A tyrosine on a surface helix, flanked by asparagines on one side and a threonine on the other, marked the centre of this site on a bacterial GDSL-like lipase acylhydrolase. Variants of a 68-residue minibinder were compared against it. Every structure and every verdict on binding here came from computation, not from measurement.

Target sequence: MTKVVLFGDSLTAGVFNGHPTGIFTRLLEDKFPDVQFINRGLPGDQTRNACKRLRSDVLSETPDLVVIFFGTNDVSSQEVFLANYHNNLAYMLTSIKPNKCILITPGISGPTRQNLRPLEKMEQYAEETLAVAQEFEIPALDWYDHCKDQAPTKLLQADDLHYSEAAYQQLVEQLEPLLAKKLTNLN

Starting binder: SEKETRDLKSMLLYRVRPLRRMFPGDAVLDELERQVQRDDNTYADLIDLVQDLHEVGNARIGEAERAA

Structure prediction before any mutation:
Amino acid sequence: MTKVVLFGDSLTAGVFNGHPTGIFTRLLEDKFPDVQFINRGLPGDQTRNACKRLRSDVLSETPDLVVIFFGTNDVSSQEVFLANYHNNLAYMLTSIKPNKCILITPGISGPTRQNLRPLEKMEQYAEETLAVAQEFEIPALDWYDHCKDQAPTKLLQADDLHYSEAAYQQLVEQLEPLLAKKLTNLN
Amino acid sequence: SEKETRDLKSMLLYRVRPLRRMFPGDAVLDELERQVQRDDNTYADLIDLVQDLHEVGNARIGEAERAA
């Protein structure tokens, strides 16, 4: 059975009301019933700390593919400057092997979170994610671009940070063709 | 495999060279590129160098950002 690791933060974990729910995994399983998805979303995580768990949470699973989705907490971090974010993603891709990887850019933040996650910086980190993907010649979902013109209340829970069910439906819909292409090429 | 080793070496060179351009004359980064270029590297040697380059690169970037 093909194994896909979902590597990310609370947005990968599918946090609702403070609890990981696995909604992202379940919606992906509905689209790809013959694929084993392993969720390695860690609430609060950012790429500096994610690099420290790469071996234990990702490489140890010997996955066929890895979906990498960070940035939202890197933007708000005093420890992860843009060049560190780039270097951390490059480390992940090099360690996993680029041809096994798909990147997802950070999305939007809501108004009450924009003091630490200004949209301009969310966009900057999304652009950097795309630059890494281009550098390594791998697919990326420009999730920021998909989200930027939608109302935050459609995509975000009341905490202006975690995603609504509608946002996860959109995320899976947008990710599906990239993942399907990679899965076809494994054969 | 030899192909996997060559691919990893190529990726490491692709990563180290921009850092050396960003921090010209850095002796540690210069030595890391020399270590990557050795033709006797095993896959395991190159994996160790991936970790070393990541740590040195982040340290240099962090220092430069805090100084600015």

That tyrosine, the target's Tyr91, lay against Arg15 from the binder's first helix and Val50 and His54 from its third. Each round altered the template, meaning the best design so far.

Round 1, Leu8Ser, was predicted to impair binding. On the first helix, Leu8 had only grazed the target's Thr94, and the serine variant could not be placed reliably. Such slight contact did not explain the loss; leucine may have supported the binder's own fold.

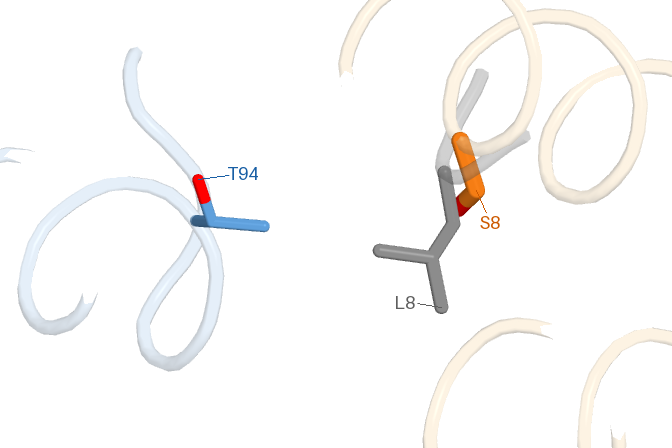
Leu8Ser near the target's Thr94, with the old side chain gray, the new one orange and target residues blue. Dashes in these pictures mark polar contacts in a single prediction; the description keeps to bonds found in a majority of the models.

With Ile61Glu in round 2, the design was predicted to bind more weakly. Ile61, on the third helix, had rested against the target's Ala83, Asn84 and Asn87. No dependable model of the new complex emerged, but a charged group probably suited this patch less than a nonpolar one.

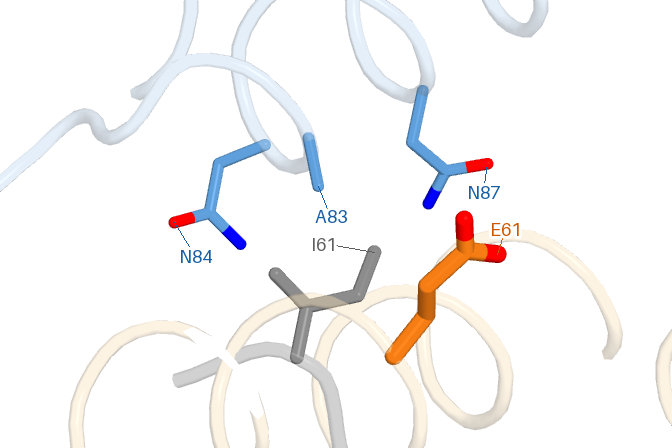
Ile61Glu beside the target's Ala83, Asn84 and Asn87.

Pro18Arg, in round 3, was predicted to improve binding greatly. Proline had made no lasting target contact, whereas arginine lay against the target's His86 and formed a salt bridge with its Glu135. The binder's Arg15 also gained a hydrogen bond to the target's Thr94. Reach and positive charge likely helped, and removing proline may have steadied the first helix. This variant became the template.

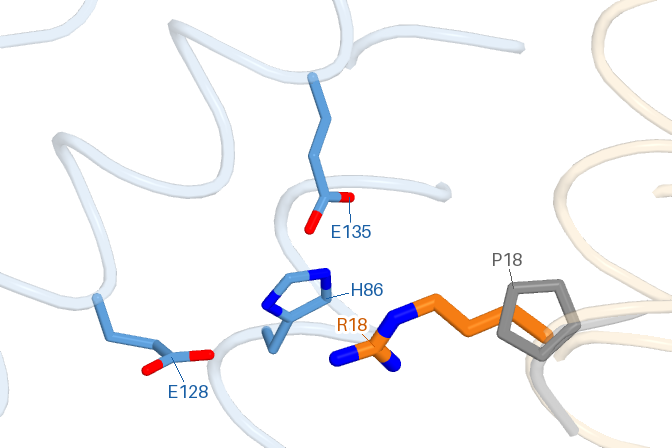
Pro18Arg with the target's His86, Glu128 and Glu135.

In round 4, Tyr14Lys was predicted to be tolerated, with no clear change. The first-helix tyrosine had leaned on the target's Glu135; lysine found no stable partner, and the binder's Arg15 lost its bond to the target's Thr94. A nearby opposite charge thus did not guarantee a salt bridge. The template was kept.

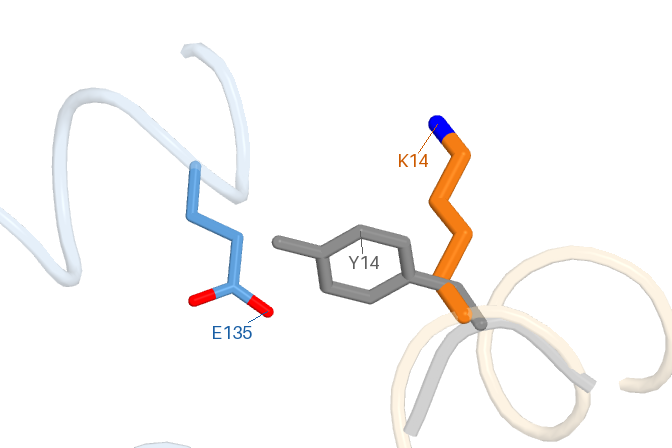
Tyr14Lys next to the target's Glu135.

Round 5 brought His54Phe, which was predicted to be severely damaging. Like histidine, phenylalanine touched the target's Cys51 and Tyr91 and kept a backbone hydrogen bond with Asn87, but it could not reproduce the hydrogen bond to the target's Asn88. Bonds made by the binder's Arg15 and Asn58 shifted or broke too. The ring's polar nitrogens apparently mattered, and histidine stayed.

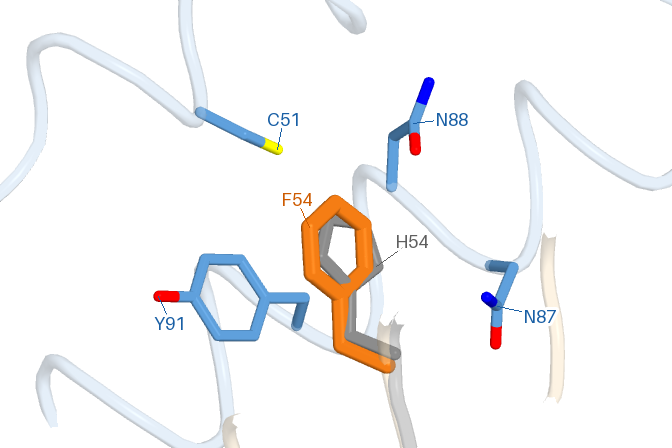
His54Phe among the target's Cys51, Asn87, Asn88 and Tyr91.

The Met11Leu variant of round 6 was predicted to bind more tightly. Both side chains sat against the target's Pro98 and Phe136, but with leucine, Arg15 one turn along the binder's helix gained contact with the target's Tyr91. The less flexible leucine may have settled this nonpolar region. It was carried forward.

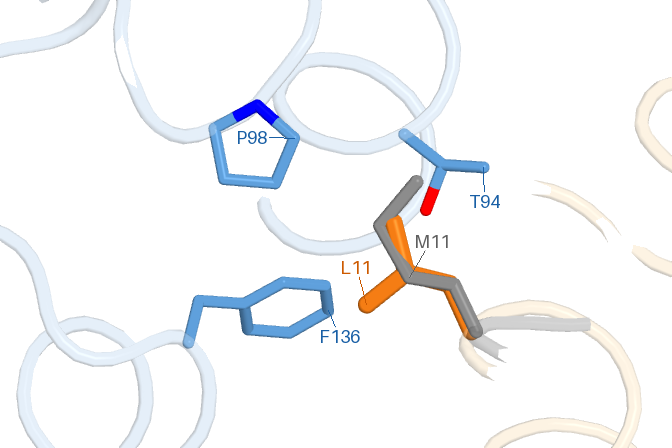
Met11Leu with the target's Thr94, Pro98 and Phe136.

Val50Trp, the replacement in round 7, was predicted to impair binding sharply. Valine had fitted against the target's Tyr91 and Thr94, while the tryptophan variant yielded no trustworthy arrangement. The double ring was probably too bulky for the space, and it was not adopted.

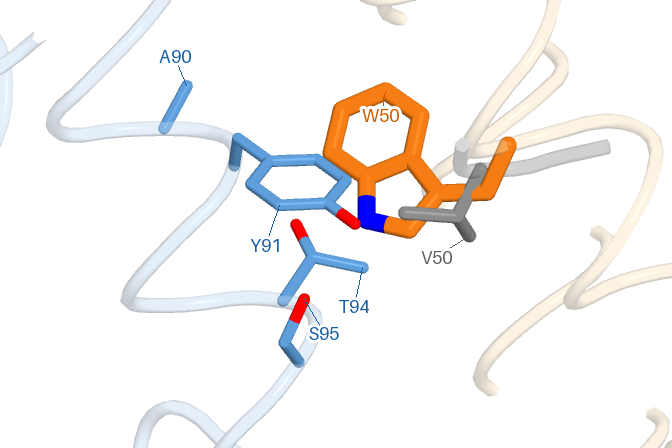
Val50Trp beside the target's Ala90, Tyr91, Thr94 and Ser95.

In round 8, Arg66His was predicted to leave binding about the same. Near the end of the third helix, arginine had brushed the target's Glu79, and histidine merely brushed its Phe81. The binder's Asn58 lost a backbone hydrogen bond to the target's Asn84 without evident cost. The position seemed peripheral, and the template stood.

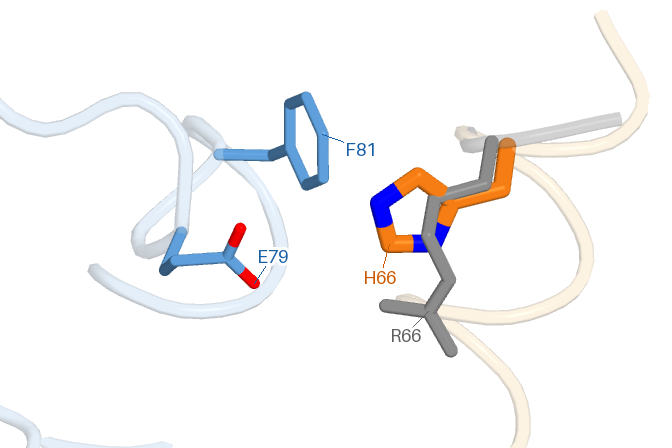
Arg66His near the target's Glu79 and Phe81.

Round 9, Leu8Gly, was predicted to be highly damaging. Only leucine's faint contact with the target's Thr94 disappeared, too little to account for the result. As with serine, the cause may have lain within the binder, since glycine offers no side chain for packing and tends to destabilize helices. Leucine remained.

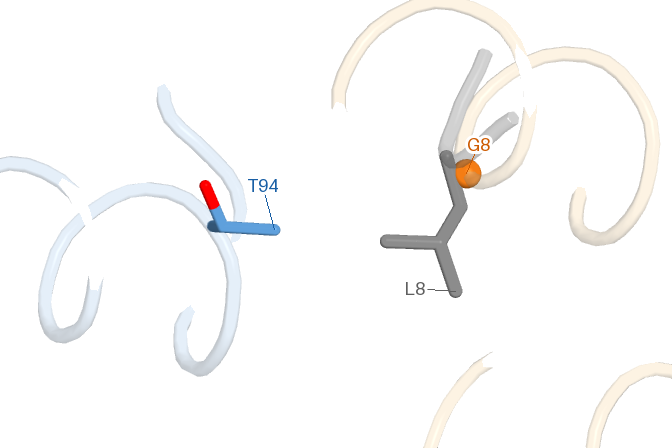
Leu8Gly near the target's Thr94.

Asn58Ser was predicted to impair binding in round 10. From the third helix, asparagine had hydrogen-bonded to the target's Asn84, Asn87 and Asn88, which the shorter serine scarcely reached. The binder's His54 also lost its bonds to that cluster, suggesting one connected polar network. The replacement was dropped.

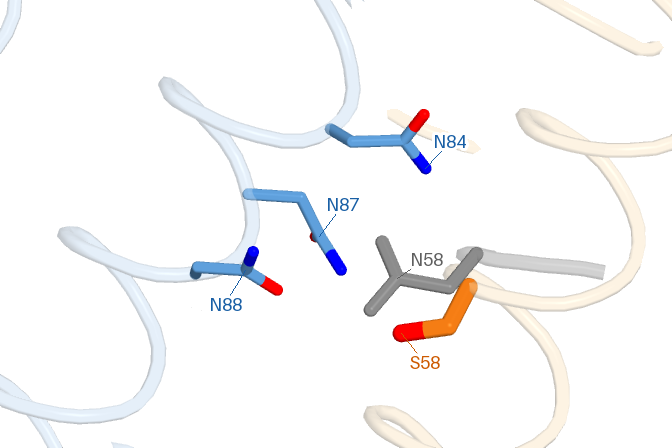
Asn58Ser facing the target's Asn84, Asn87 and Asn88.

In round 11, Val50Asn was predicted to be advantageous. Asparagine preserved valine's packing against the target's Tyr91 and Thr94 and added a hydrogen bond to its Ser95, a plausible source of the gain. Elsewhere, the binder's Tyr14 picked up the target's Phe136, while the binder's Gln51 ceased packing against Tyr91. Asn50 entered the template.

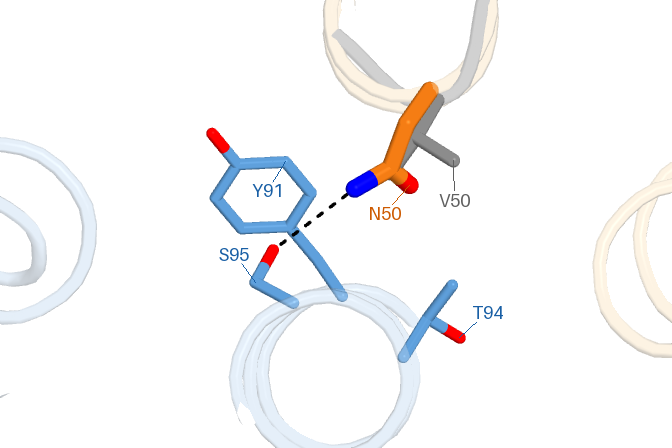
Val50Asn with the target's Tyr91, Thr94 and Ser95.

Round 12 combined Glu4Leu with Asn50Val, and the variant was predicted to bind far more weakly. Early in the first helix, leucine still touched the target's Lys97 but lacked glutamate's salt bridge to it. Valine gave up the bond to the target's Ser95, and the binder's Tyr14 lost its packing against the target's Glu135 and Phe136. Both polar losses may have contributed, though Glu4Leu was never tested alone. Neither replacement was kept.

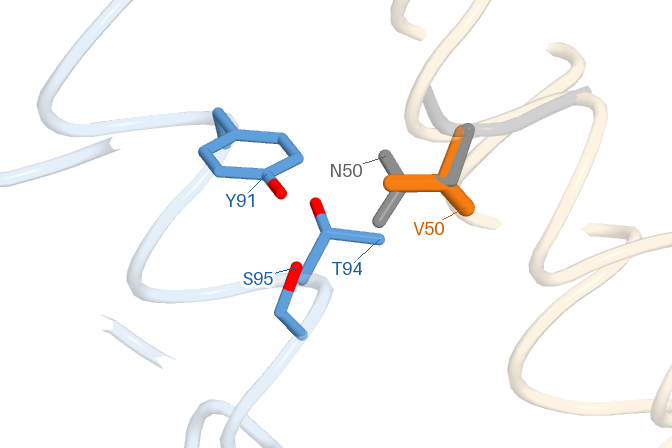
Asn50Val with the target's Tyr91, Thr94 and Ser95.

Arg15Trp, in round 13, was predicted to impair binding greatly. Arginine had stretched across the target's Ala90, Tyr91, Thr94 and Phe136, hydrogen-bonding to Thr94. Tryptophan kept Ala90 and Phe136 but traded Tyr91 and Thr94 for the target's His86 and Asn87. Even with a hydrogen bond to Asn87, the rigid ring seemed a poor substitute for a long, flexible chain. Arginine was retained.

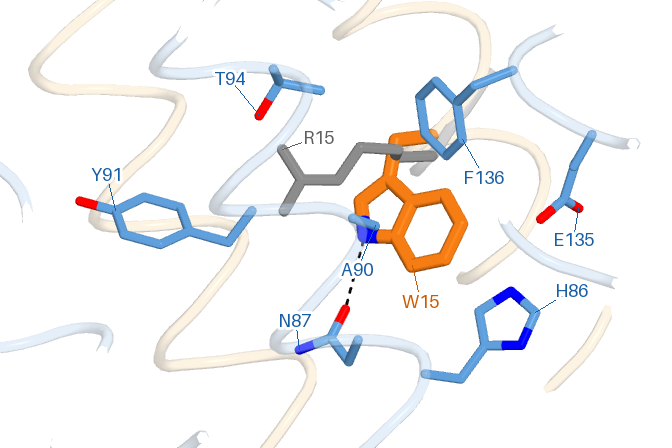
Arg15Trp amid target residues including His86, Asn87, Tyr91, Thr94 and Phe136.

Round 14 paired Tyr14Met with Ile47Glu, and together they were predicted to improve binding. Methionine lay against the target's Glu135 and Phe136 as tyrosine had, without the hydrogen bond to Glu135. Position 47, on the third helix, only skimmed the target's Arg55 before and after, while the binder's Arg18 gained a salt bridge with the target's Glu128. That bridge or longer-range attraction to Arg55 may have helped, but neither replacement could be credited alone. Both joined the template.

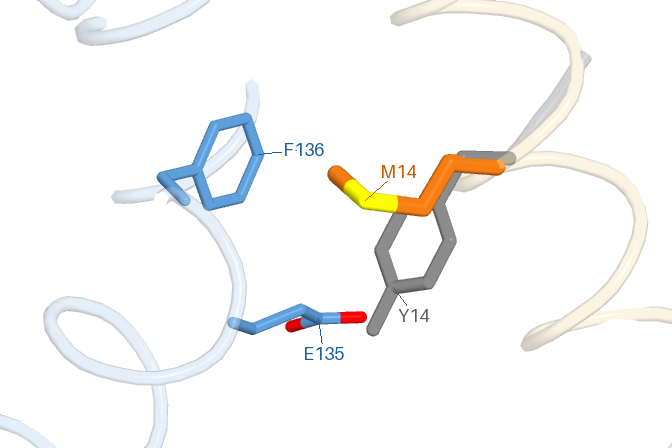
Tyr14Met against the target's Glu135 and Phe136.

In round 15, Asn50His with Gln51Asp was predicted to be tolerated, without clear gain. Histidine reproduced asparagine's contacts with the target's Tyr91, Thr94 and Ser95, and aspartate kept glutamine's hydrogen bond to Tyr91. The binder's Arg15 lost its packing against that ring, but the preserved bonds apparently sufficed. The template was unchanged.

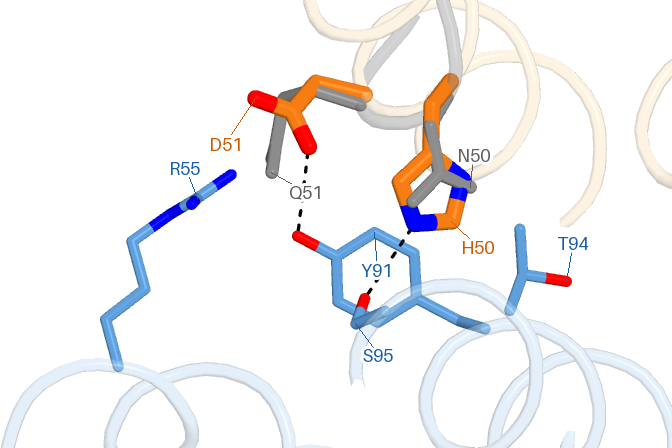
Asn50His and Gln51Asp near the target's Arg55, Tyr91, Thr94 and Ser95.

The best design overall was the template from round 14, carrying Met11Leu, Tyr14Met, Pro18Arg, Ile47Glu and Val50Asn. It was predicted to bind far more tightly than the start, with a confidently modelled interface.

Final binder: SEKETRDLKSLLLMRVRRLRRMFPGDAVLDELERQVQRDDNTYADLEDLNQDLHEVGNARIGEAERAA

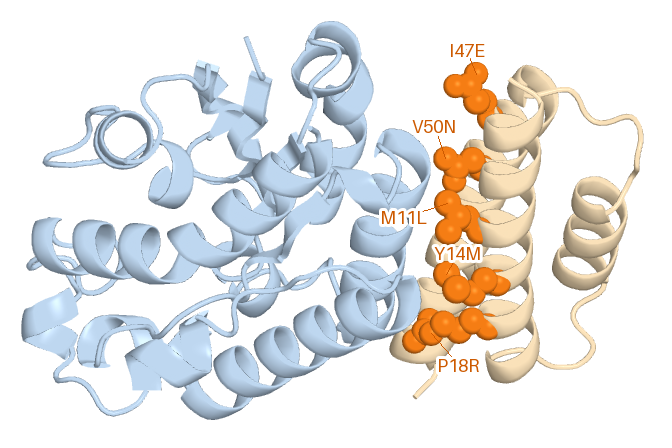
The final complex, with the target pale blue, the binder pale orange and side chains that differ from the start as orange spheres.

On the binder's first helix, the predictions favored arginine at 15 across the target's Tyr91 and Thr94, leucine at 11 against Pro98 and Phe136, and arginine at 18 near His86 and the neighbouring glutamates. They also favored leucine at 8 and, less certainly, glutamate at 4 opposite the target's Lys97. On the third helix, they favored a modest polar side chain at 50 that reached the target's Ser95, histidine at 54 and asparagine at 58 for the target's asparagine cluster, and isoleucine at 61. Binder positions 14 and 66 were more forgiving. The predictions argued against tryptophan at 15 or 50, a nonpolar ring at 54, very small residues at 8 or 58, and glutamate at 61.